Engineer: The target is an HPt domain-containing protein from Desulfatirhabdium butyrativorans.

Target sequence: MDFKTIAGNLGLDEEDIVEVAQLFIQTAPGELEKLAQAQRNMDAKLAAEAAHSIKGSSSTLGLDETAKLAQIVVKQGREKDLEGLKSSLPRLIQELQHTVASLSQQIKDRTG

Starting nanobody sequence: EVQLVESGGGLVQAGGSLRLSCVASGIIIEKRLLAWYRQPPGNERDWVATIGRRGTLYADSVKGRFTVSRDNAKNTLYLQMNSLEPEDTATYYCWDFKEKIWGQGTLVTVSS

The predicted pose of the binder on its target:
Amino acid sequence: MDFKTIAGNLGLDEEDIVEVAQLFIQTAPGELEKLAQAQRNMDAKLAAEAAHSIKGSSSTLGLDETAKLAQIVVKQGREKDLEGLKSSLPRLIQELQHTVASLSQQIKDRTG
Amino acid sequence: EVQLVESGGGLVQAGGSLRLSCVASGIIIEKRLLAWYRQPPGNERDWVATIGRRGTLYADSVKGRFTVSRDNAKNTLYLQMNSLEPEDTATYYCWDFKEKIWGQGTLVTVSS
């Protein structure tokens, strides 16, 4: 989903959306590291905490699929559903990596 | 020099209301991209709301309960918080996307 569509859906200017997206990209590596650590250690609490932050930041950009996956991890982490987390953590990690790459490319395309 | 100073925090009962202020200096807040974040005890800062040139966005957890506004004459950003819940307990910060600067924060404690 491009910045023009995001801006239209949220009622913000494209310039505002670019600034929000830059913050999302800047903070994503820290959240990815927390998710990877939670996956390695099967740390349900850390998983829920990192996913909660991802849900919040992805919602600011209307990134519904990222936010939905993040909410699944939040719920599973809070319930200590370790079996669910085995499948959902890798999915969220992959989705977040894809989202960051997509937003990064769109920023490059705008500045030429 | 850009400076953001938050105030208005305190202790409030669940179901109560508070209004937070963020007074800006060194910038003019009219049409500026600004946000409220909060940091629950022992956790990361979470996005709460963003106000842009012509629109506002809210985290799902606060939609319908919190309202962001600005008073251009006082160069002040407000966060009106209604129907407060214990989960809203946090230090609240305002954030300027352009200068990438935080205020000092104001503590909100919501008791049951």
């Amino acid at each position: 989903m491009d910045f023009k569509t995001i801006a239209g859906n949220l009622g913000l200017d494209e310039e505002d959306i670019v600034e929000v997206a830059q913050l999302f990209i800047q903070t994503a590596p820290g959240e990815l590291e927390k998710l990877a650590q939670a996956q390695r250690n099967m740390d349900a609490k850390l998983a829920a905490e990192a996913a909660h932050s991802i849900k919040g930041s992805s919602s600011t950009l209307g990134l519904d699929e990222t936010a939905k996956l993040a909410q699944i991890v939040v719920k599973q982490g809070r319930e200590k559903d370790l079996e669910g987390l085995k499948s959902s953590l890798p999915r969220l990690i992959q989705e977040l990596q894809h989202t960051v790459a997509s937003l990064s490319q769109q920023i490059k395309d705008r500045t030429g | 020099e850009v400076q953001l100073v938050e105030s208005g925090g305190g202790l409030v009962q669940a179901g109560g209301s508070l209004r937070l202020s963020c007074v800006a200096s060194g910038i003019i807040i009219e049409k500026r991209l600004l946000a409220w974040y909060r940091q629950p005890p022992g956790n990361e800062r979470d996005w709460v709301a963003t106000i842009g040139r012509r629109g506002t966005l809210y985290a799902d957890s606060v939609k319908g309960r919190f309202t962001v506004s600005r008073d251009n004459a006082k160069n002040t950003l407000y966060l009106q918080m209604n129907s407060l819940e214990p989960e809203d307990t946090a230090t609240y910060y305002c954030w300027d996307f352009k200068e990438k600067i935080w205020g000092q924060g104001t503590l909100v404690t919501v008791s049951s």

Analyst: Every structure here is a prediction, and every verdict on binding is computed from those structures rather than measured.

Engineer: Numbering sequentially along each chain, the first step is L57G in the nanobody's CDR2. What happens?

Analyst: It is predicted to be neutral. The starting design has no reliable placement on the target, and removing the leucine side chain does not give it one. There are no dependable contacts to compare, and Leu57 stays.

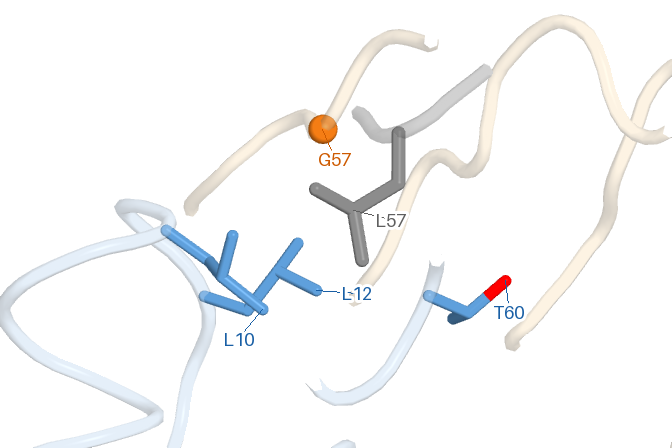
The L57G edit near target Leu10, Leu12 and Thr60, with the old side chain in gray, the new one in orange and target residues in blue. Dashes in these pictures mark polar contacts in a single prediction; the discussion ignores those that don't recur across predictions.

Engineer: What about L57I at the same position?

Analyst: That comes out ahead in the prediction and becomes the best design so far. The nanobody now settles into a defined position, with Ile57 against target Leu10 and Leu12. Leucine is just as hydrophobic, so the difference probably lies in shape: isoleucine branches closer to the backbone and may fit this patch more readily.

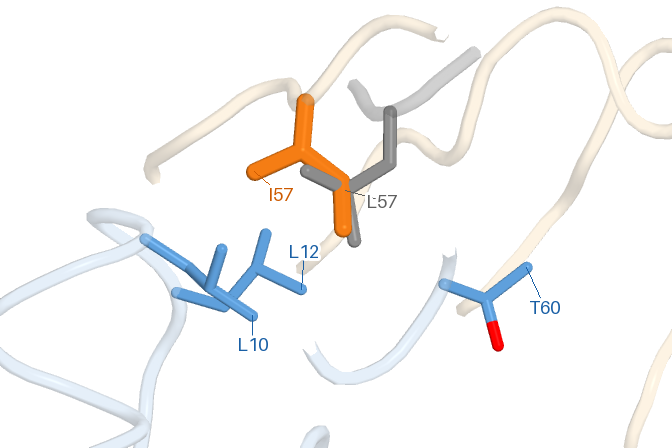
The L57I edit with target Leu10, Leu12 and Thr60.

Engineer: How does F97I in CDR3 fare?

Analyst: It is predicted to be deleterious. The binder's Phe97 rests on Val20 and Leu23, hydrophobic residues on a target helix, whereas with isoleucine the placement of the whole nanobody becomes uncertain. A smaller aliphatic group may not cover that surface as a broad ring does. Phe97 stays.

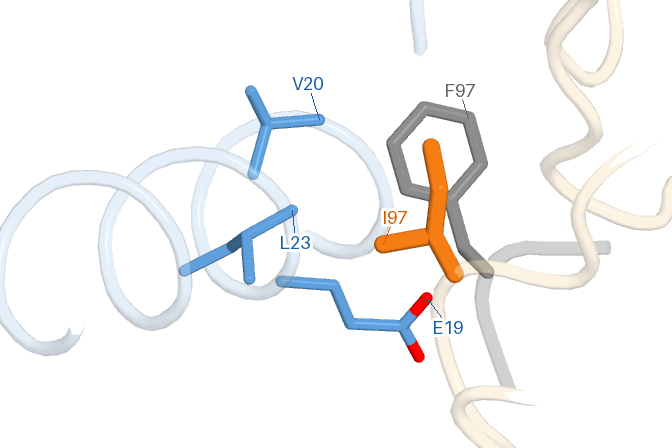
The F97I edit with target Glu19, Val20 and Leu23.

Engineer: And F97Y?

Analyst: The prediction puts it ahead, so it carries forward. Tyr97 keeps the ring against target Val20 and Leu23, while over in CDR2, Arg54 gains packing against target Asp13. The added hydroxyl shows no hydrogen bond of its own, so the gain may come from a small adjustment in how the nanobody sits.

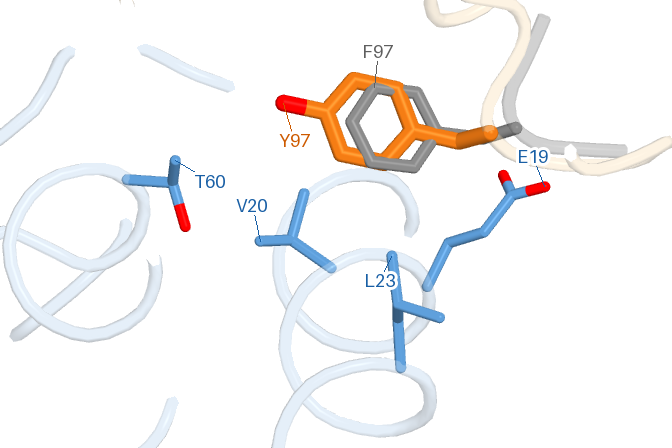
The F97Y edit with target Glu19, Val20, Leu23 and Thr60.

Engineer: What does Y97A do?

Analyst: It falls far behind in the prediction. Alanine removes the ring that lies on target Val20 and Leu23, and the complex no longer has a dependable arrangement. This suggests that the ring anchors the interface, and Tyr97 is retained.

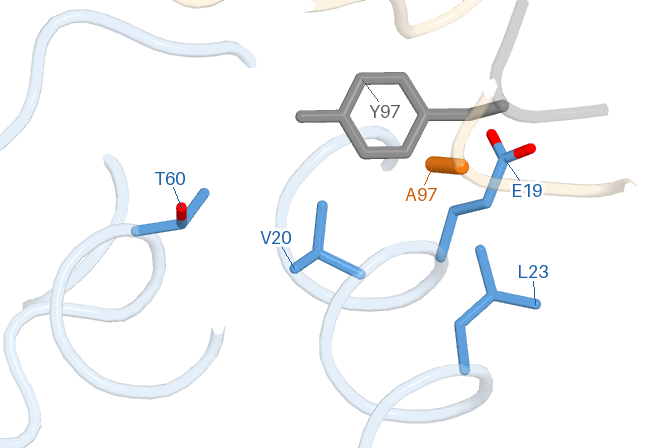
The Y97A edit with target Glu19, Val20, Leu23 and Thr60.

Engineer: Over in CDR1, what comes of K31R?

Analyst: This edit is predicted to be neutral. Neither lysine nor arginine makes a lasting contact with the target from here, and the swap preserves the positive charge. The binder's Ile57 picks up a contact with target Thr60, but to no clear advantage, so Lys31 remains.

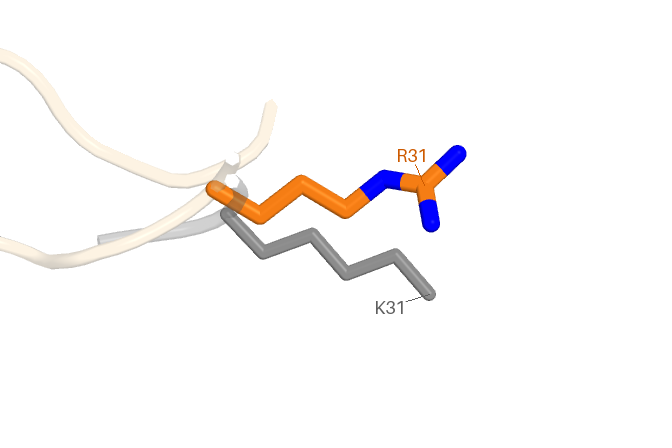
The K31R edit, with no target residue close enough to be drawn.

Engineer: And the reverse swap in CDR2, R53K?

Analyst: It comes out about level in the prediction. Arg53 lies against target Asp13 and Asp16, with a salt bridge and a backbone hydrogen bond to Asp16. Lysine keeps that hydrogen bond and the Asp13 packing, but forms its salt bridges with Asp13 and Glu15. Elsewhere, the binder's Ile57 gains target Thr60 and its Lys100 loses target Leu23. This acidic stretch seems to accommodate either positive side chain in this design. Arg53 stays.

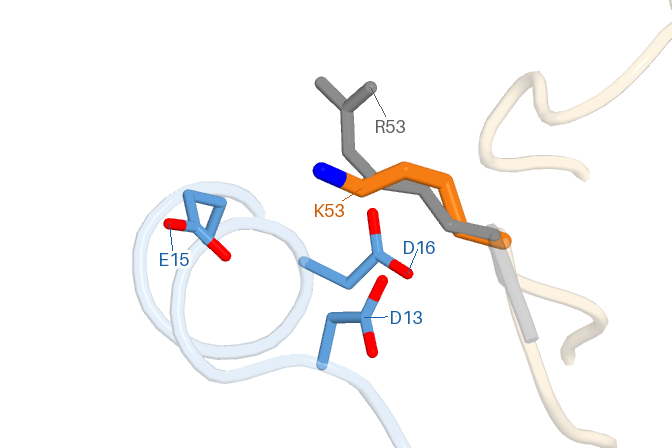
The R53K edit with target Asp13, Glu15 and Asp16.

Engineer: What is the result of Y97S?

Analyst: It is predicted to be strongly deleterious. The tyrosine's contacts with target Val20 and Leu23 go, along with any reliable docking. Serine offers a hydroxyl without a ring, and its result joins those for alanine and isoleucine in pointing to a need for an aromatic side chain. The best design so far keeps Tyr97.

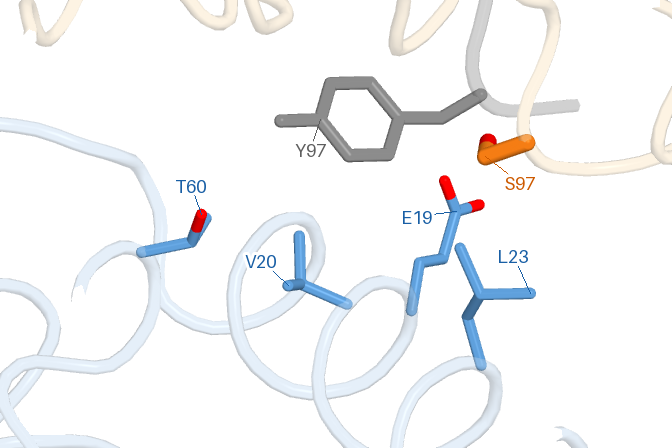
The Y97S edit with target Glu19, Val20, Leu23 and Thr60.

Engineer: How about R54S in CDR2?

Analyst: That is predicted to be beneficial and is adopted. Arg54 lies against Asp13, in a target loop, and forms a salt bridge with it; serine replaces both interactions with a hydrogen bond to the same residue. The binder's Lys100 also loses contact with target Leu23. A short polar group may suit this spot better than a long, flexible one, since an exposed salt bridge often contributes little.

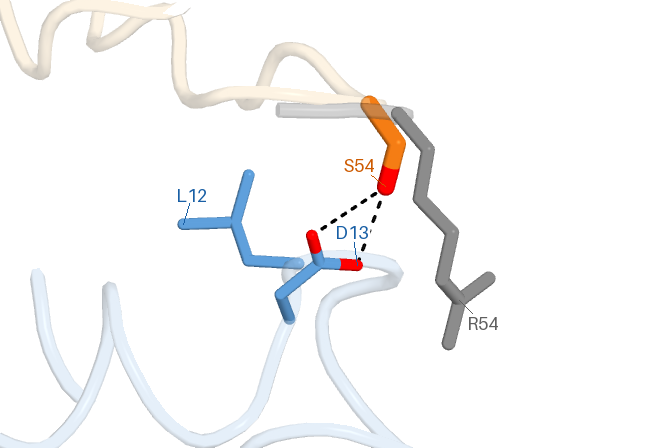
The R54S edit with target Leu12 and Asp13.

Engineer: What happens with L33I in CDR1 together with R53K?

Analyst: The pair lands far behind in the prediction, and neither edit is kept. Ile33 touches the same target residues as Leu33: Asp16, Glu19 and Val20. Arg53, by now packing against target Asp13 and Glu15 and salt-bridged to Glu15 and Asp16, gives way to a lysine that keeps only the backbone hydrogen bond to Asp16. Those lost interactions could matter, but R53K alone was neutral before Ser54 arrived, and L33I has no separate test, so the cause is unresolved.

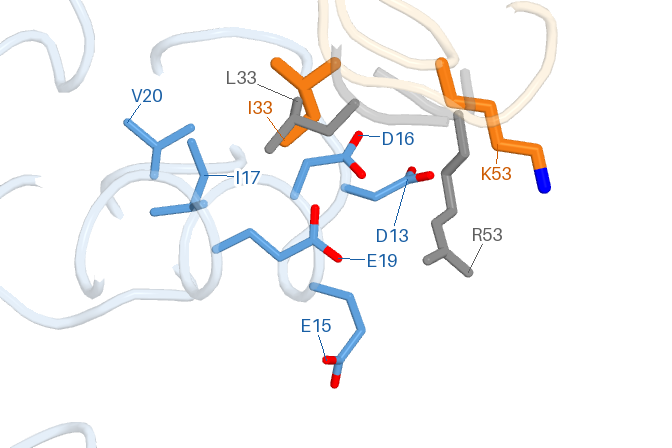
The L33I and R53K edits with target Asp13, Glu15, Asp16, Ile17, Glu19 and Val20.

Engineer: And G52A with G55A, both in CDR2?

Analyst: Together they are predicted to be highly deleterious. The binder's Gly52 just grazes target Leu12 and Asp16, and its Gly55 brushes target Gly11 and Leu12. With both alanines, the nanobody has no settled position. Added methyl groups could crowd this close approach or disfavor a loop shape that glycine allows, though either edit might be responsible. Both glycines stay.

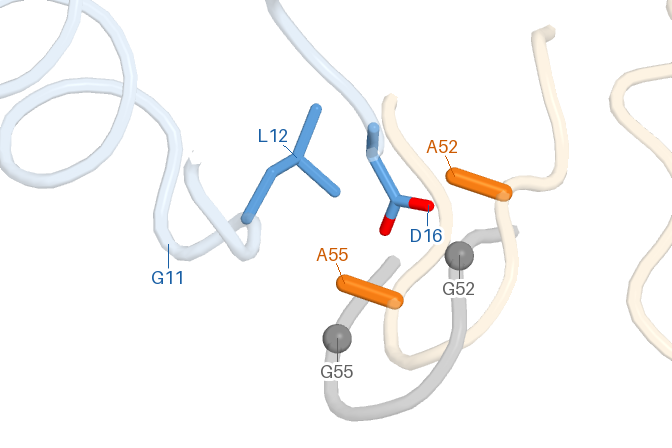
The G52A and G55A edits with target Gly11, Leu12 and Asp16.

Engineer: What about G52S combined with K100S in CDR3?

Analyst: The prediction places this far behind, so the best design so far is unchanged. Where glycine only skims the target, Ser52 presses against Asp16 and hydrogen-bonds to it. Ser100 loses the lysine's hydrogen bond to target Gln26 and finds no stable replacement. The binder also loses Leu33's contact with target Val20, Arg53's backbone hydrogen bond to Asp16 and Ser54's hydrogen bond to Asp13. The new bond may come at the cost of displacing its neighbors, but the two edits' effects cannot be separated.

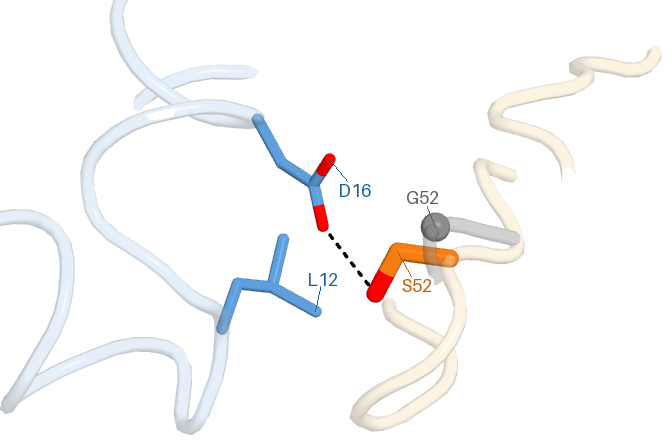
The G52S edit with target Leu12 and Asp16.

Engineer: How does K100R compare?

Analyst: It is neutral in the prediction. Arginine makes a hydrogen bond to target Gln26 just as lysine does. Both are long hydrogen-bond donors, which probably makes them interchangeable here, and Lys100 remains.

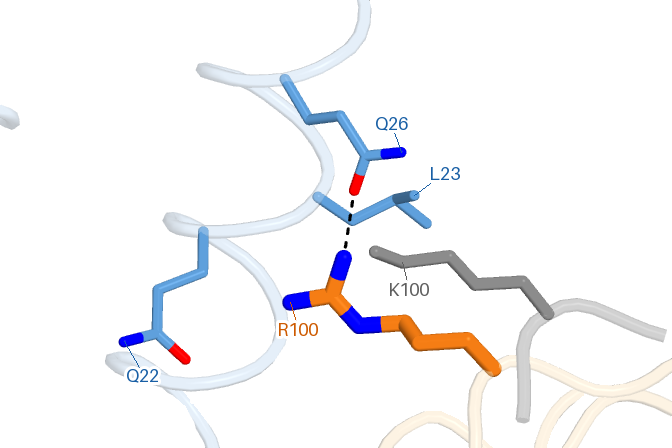
The K100R edit with target Gln22, Leu23 and Gln26.

Engineer: What does L33T do in CDR1?

Analyst: It comes out ahead in the prediction and joins the best design so far. Leu33 lies across target Asp16, Glu19 and Val20. The smaller threonine gives up the latter two contacts at this step, but stays against Asp16 and hydrogen-bonds to it. A hydroxyl is plausibly a better neighbor for that carboxylate than a purely hydrophobic group such as leucine or isoleucine.

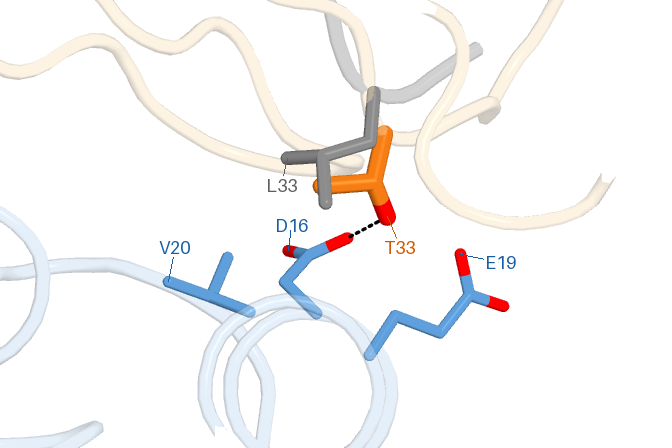
The L33T edit with target Asp16, Glu19 and Val20.

Engineer: Back in CDR2, what about I57H?

Analyst: This is predicted to be beneficial and carries forward. His57 retains isoleucine's contacts with target Leu10 and Leu12, extends to Thr60 and hydrogen-bonds to the backbone of Ser59. Its ring can both lie against hydrophobic groups and make a polar bond, which seems to suit a spot where leucines meet an accessible backbone.

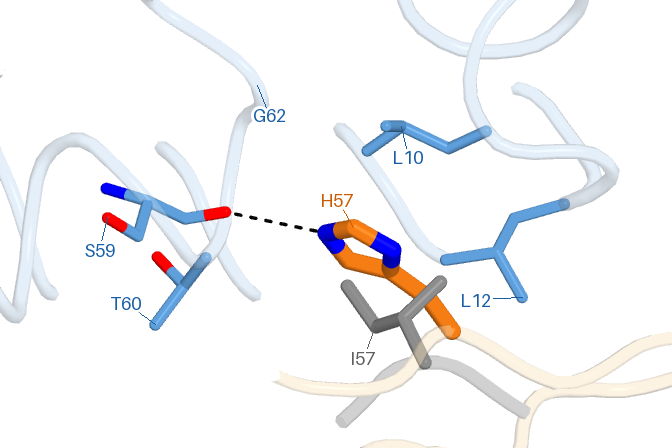
The I57H edit with target Leu10, Leu12, Ser59, Thr60 and Gly62.

Engineer: And W95M with E99Q in CDR3?

Analyst: The pair comes out ahead in the prediction, and both are kept. Trp95 rests on target Leu23, which methionine only lightly touches. Neither Glu99 nor Gln99 holds a contact with the target, but the binder's Lys100 now lies against target Leu23 and Gln26. Removing tryptophan's bulk may let the loop settle differently, and removing a negative charge may help near an acidic surface. Neither edit can be credited alone.

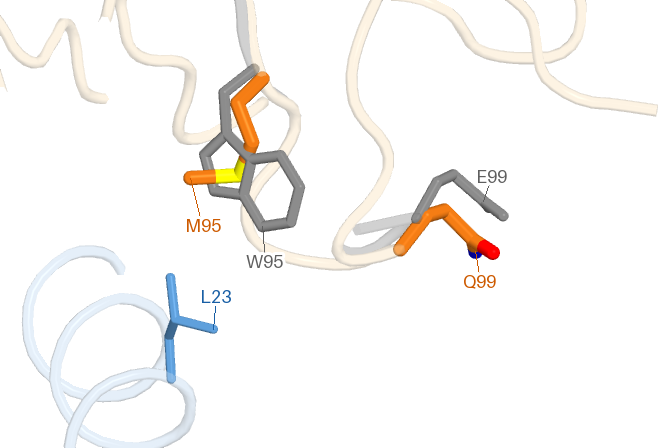
The W95M and E99Q edits with target Leu23.

Engineer: Which design is best overall?

Analyst: It is the one from that last step, carrying L33T, R54S, L57H, W95M, F97Y and E99Q relative to the start. It comes out far ahead of the starting nanobody in the prediction, with a confidently modelled interface.

Final sequence: EVQLVESGGGLVQAGGSLRLSCVASGIIIEKRTLAWYRQPPGNERDWVATIGRSGTHYADSVKGRFTVSRDNAKNTLYLQMNSLEPEDTATYYCMDYKQKIWGQGTLVTVSS

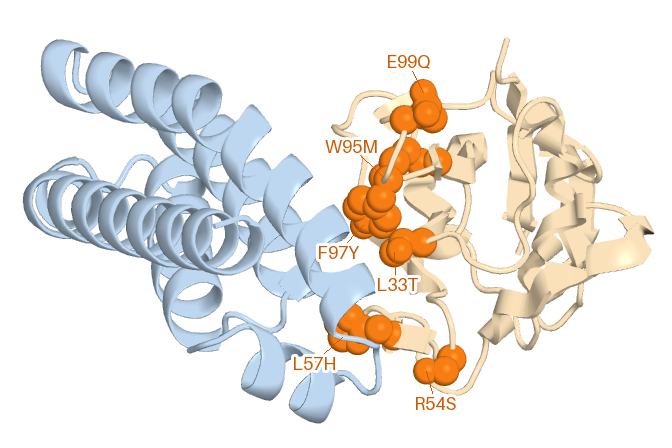
The whole final complex, with the target in pale blue, the binder in pale orange and side chains that differ from the start as orange spheres.

Engineer: So what does this target want from a binder?

Analyst: The predictions favor an aromatic ring at binder position 97, preferably tyrosine, which in the final design covers target Glu19, Val20 and Leu23. At binder position 57 they favor histidine, combining packing on target Leu10, Leu12 and Thr60 with a hydrogen bond to the Ser59 backbone.

Along the target's acidic stretch, they favor small hydroxyl side chains beside a positive charge. The binder's Thr33 ends up hydrogen-bonded to Asp16 and Glu19, Ser54 bonds to Asp13, and Arg53 forms salt bridges with Glu15 and Asp16. Lysine or arginine at binder position 100 reaches target Gln26, with Met95 and Gln99 favored as a pair nearby. The framework contributes too, though no edit tests it: Asp46 hydrogen-bonds to target His52, and Trp47 lies against target Ser59 and Thr60.

The clearest thing the predictions advise against is losing the ring at binder position 97. They also disfavor the combinations L33I with R53K, G52A with G55A, and G52S with K100S, so keeping the binder's Gly52, Arg53, Gly55 and a long side chain at position 100 is the cautious choice.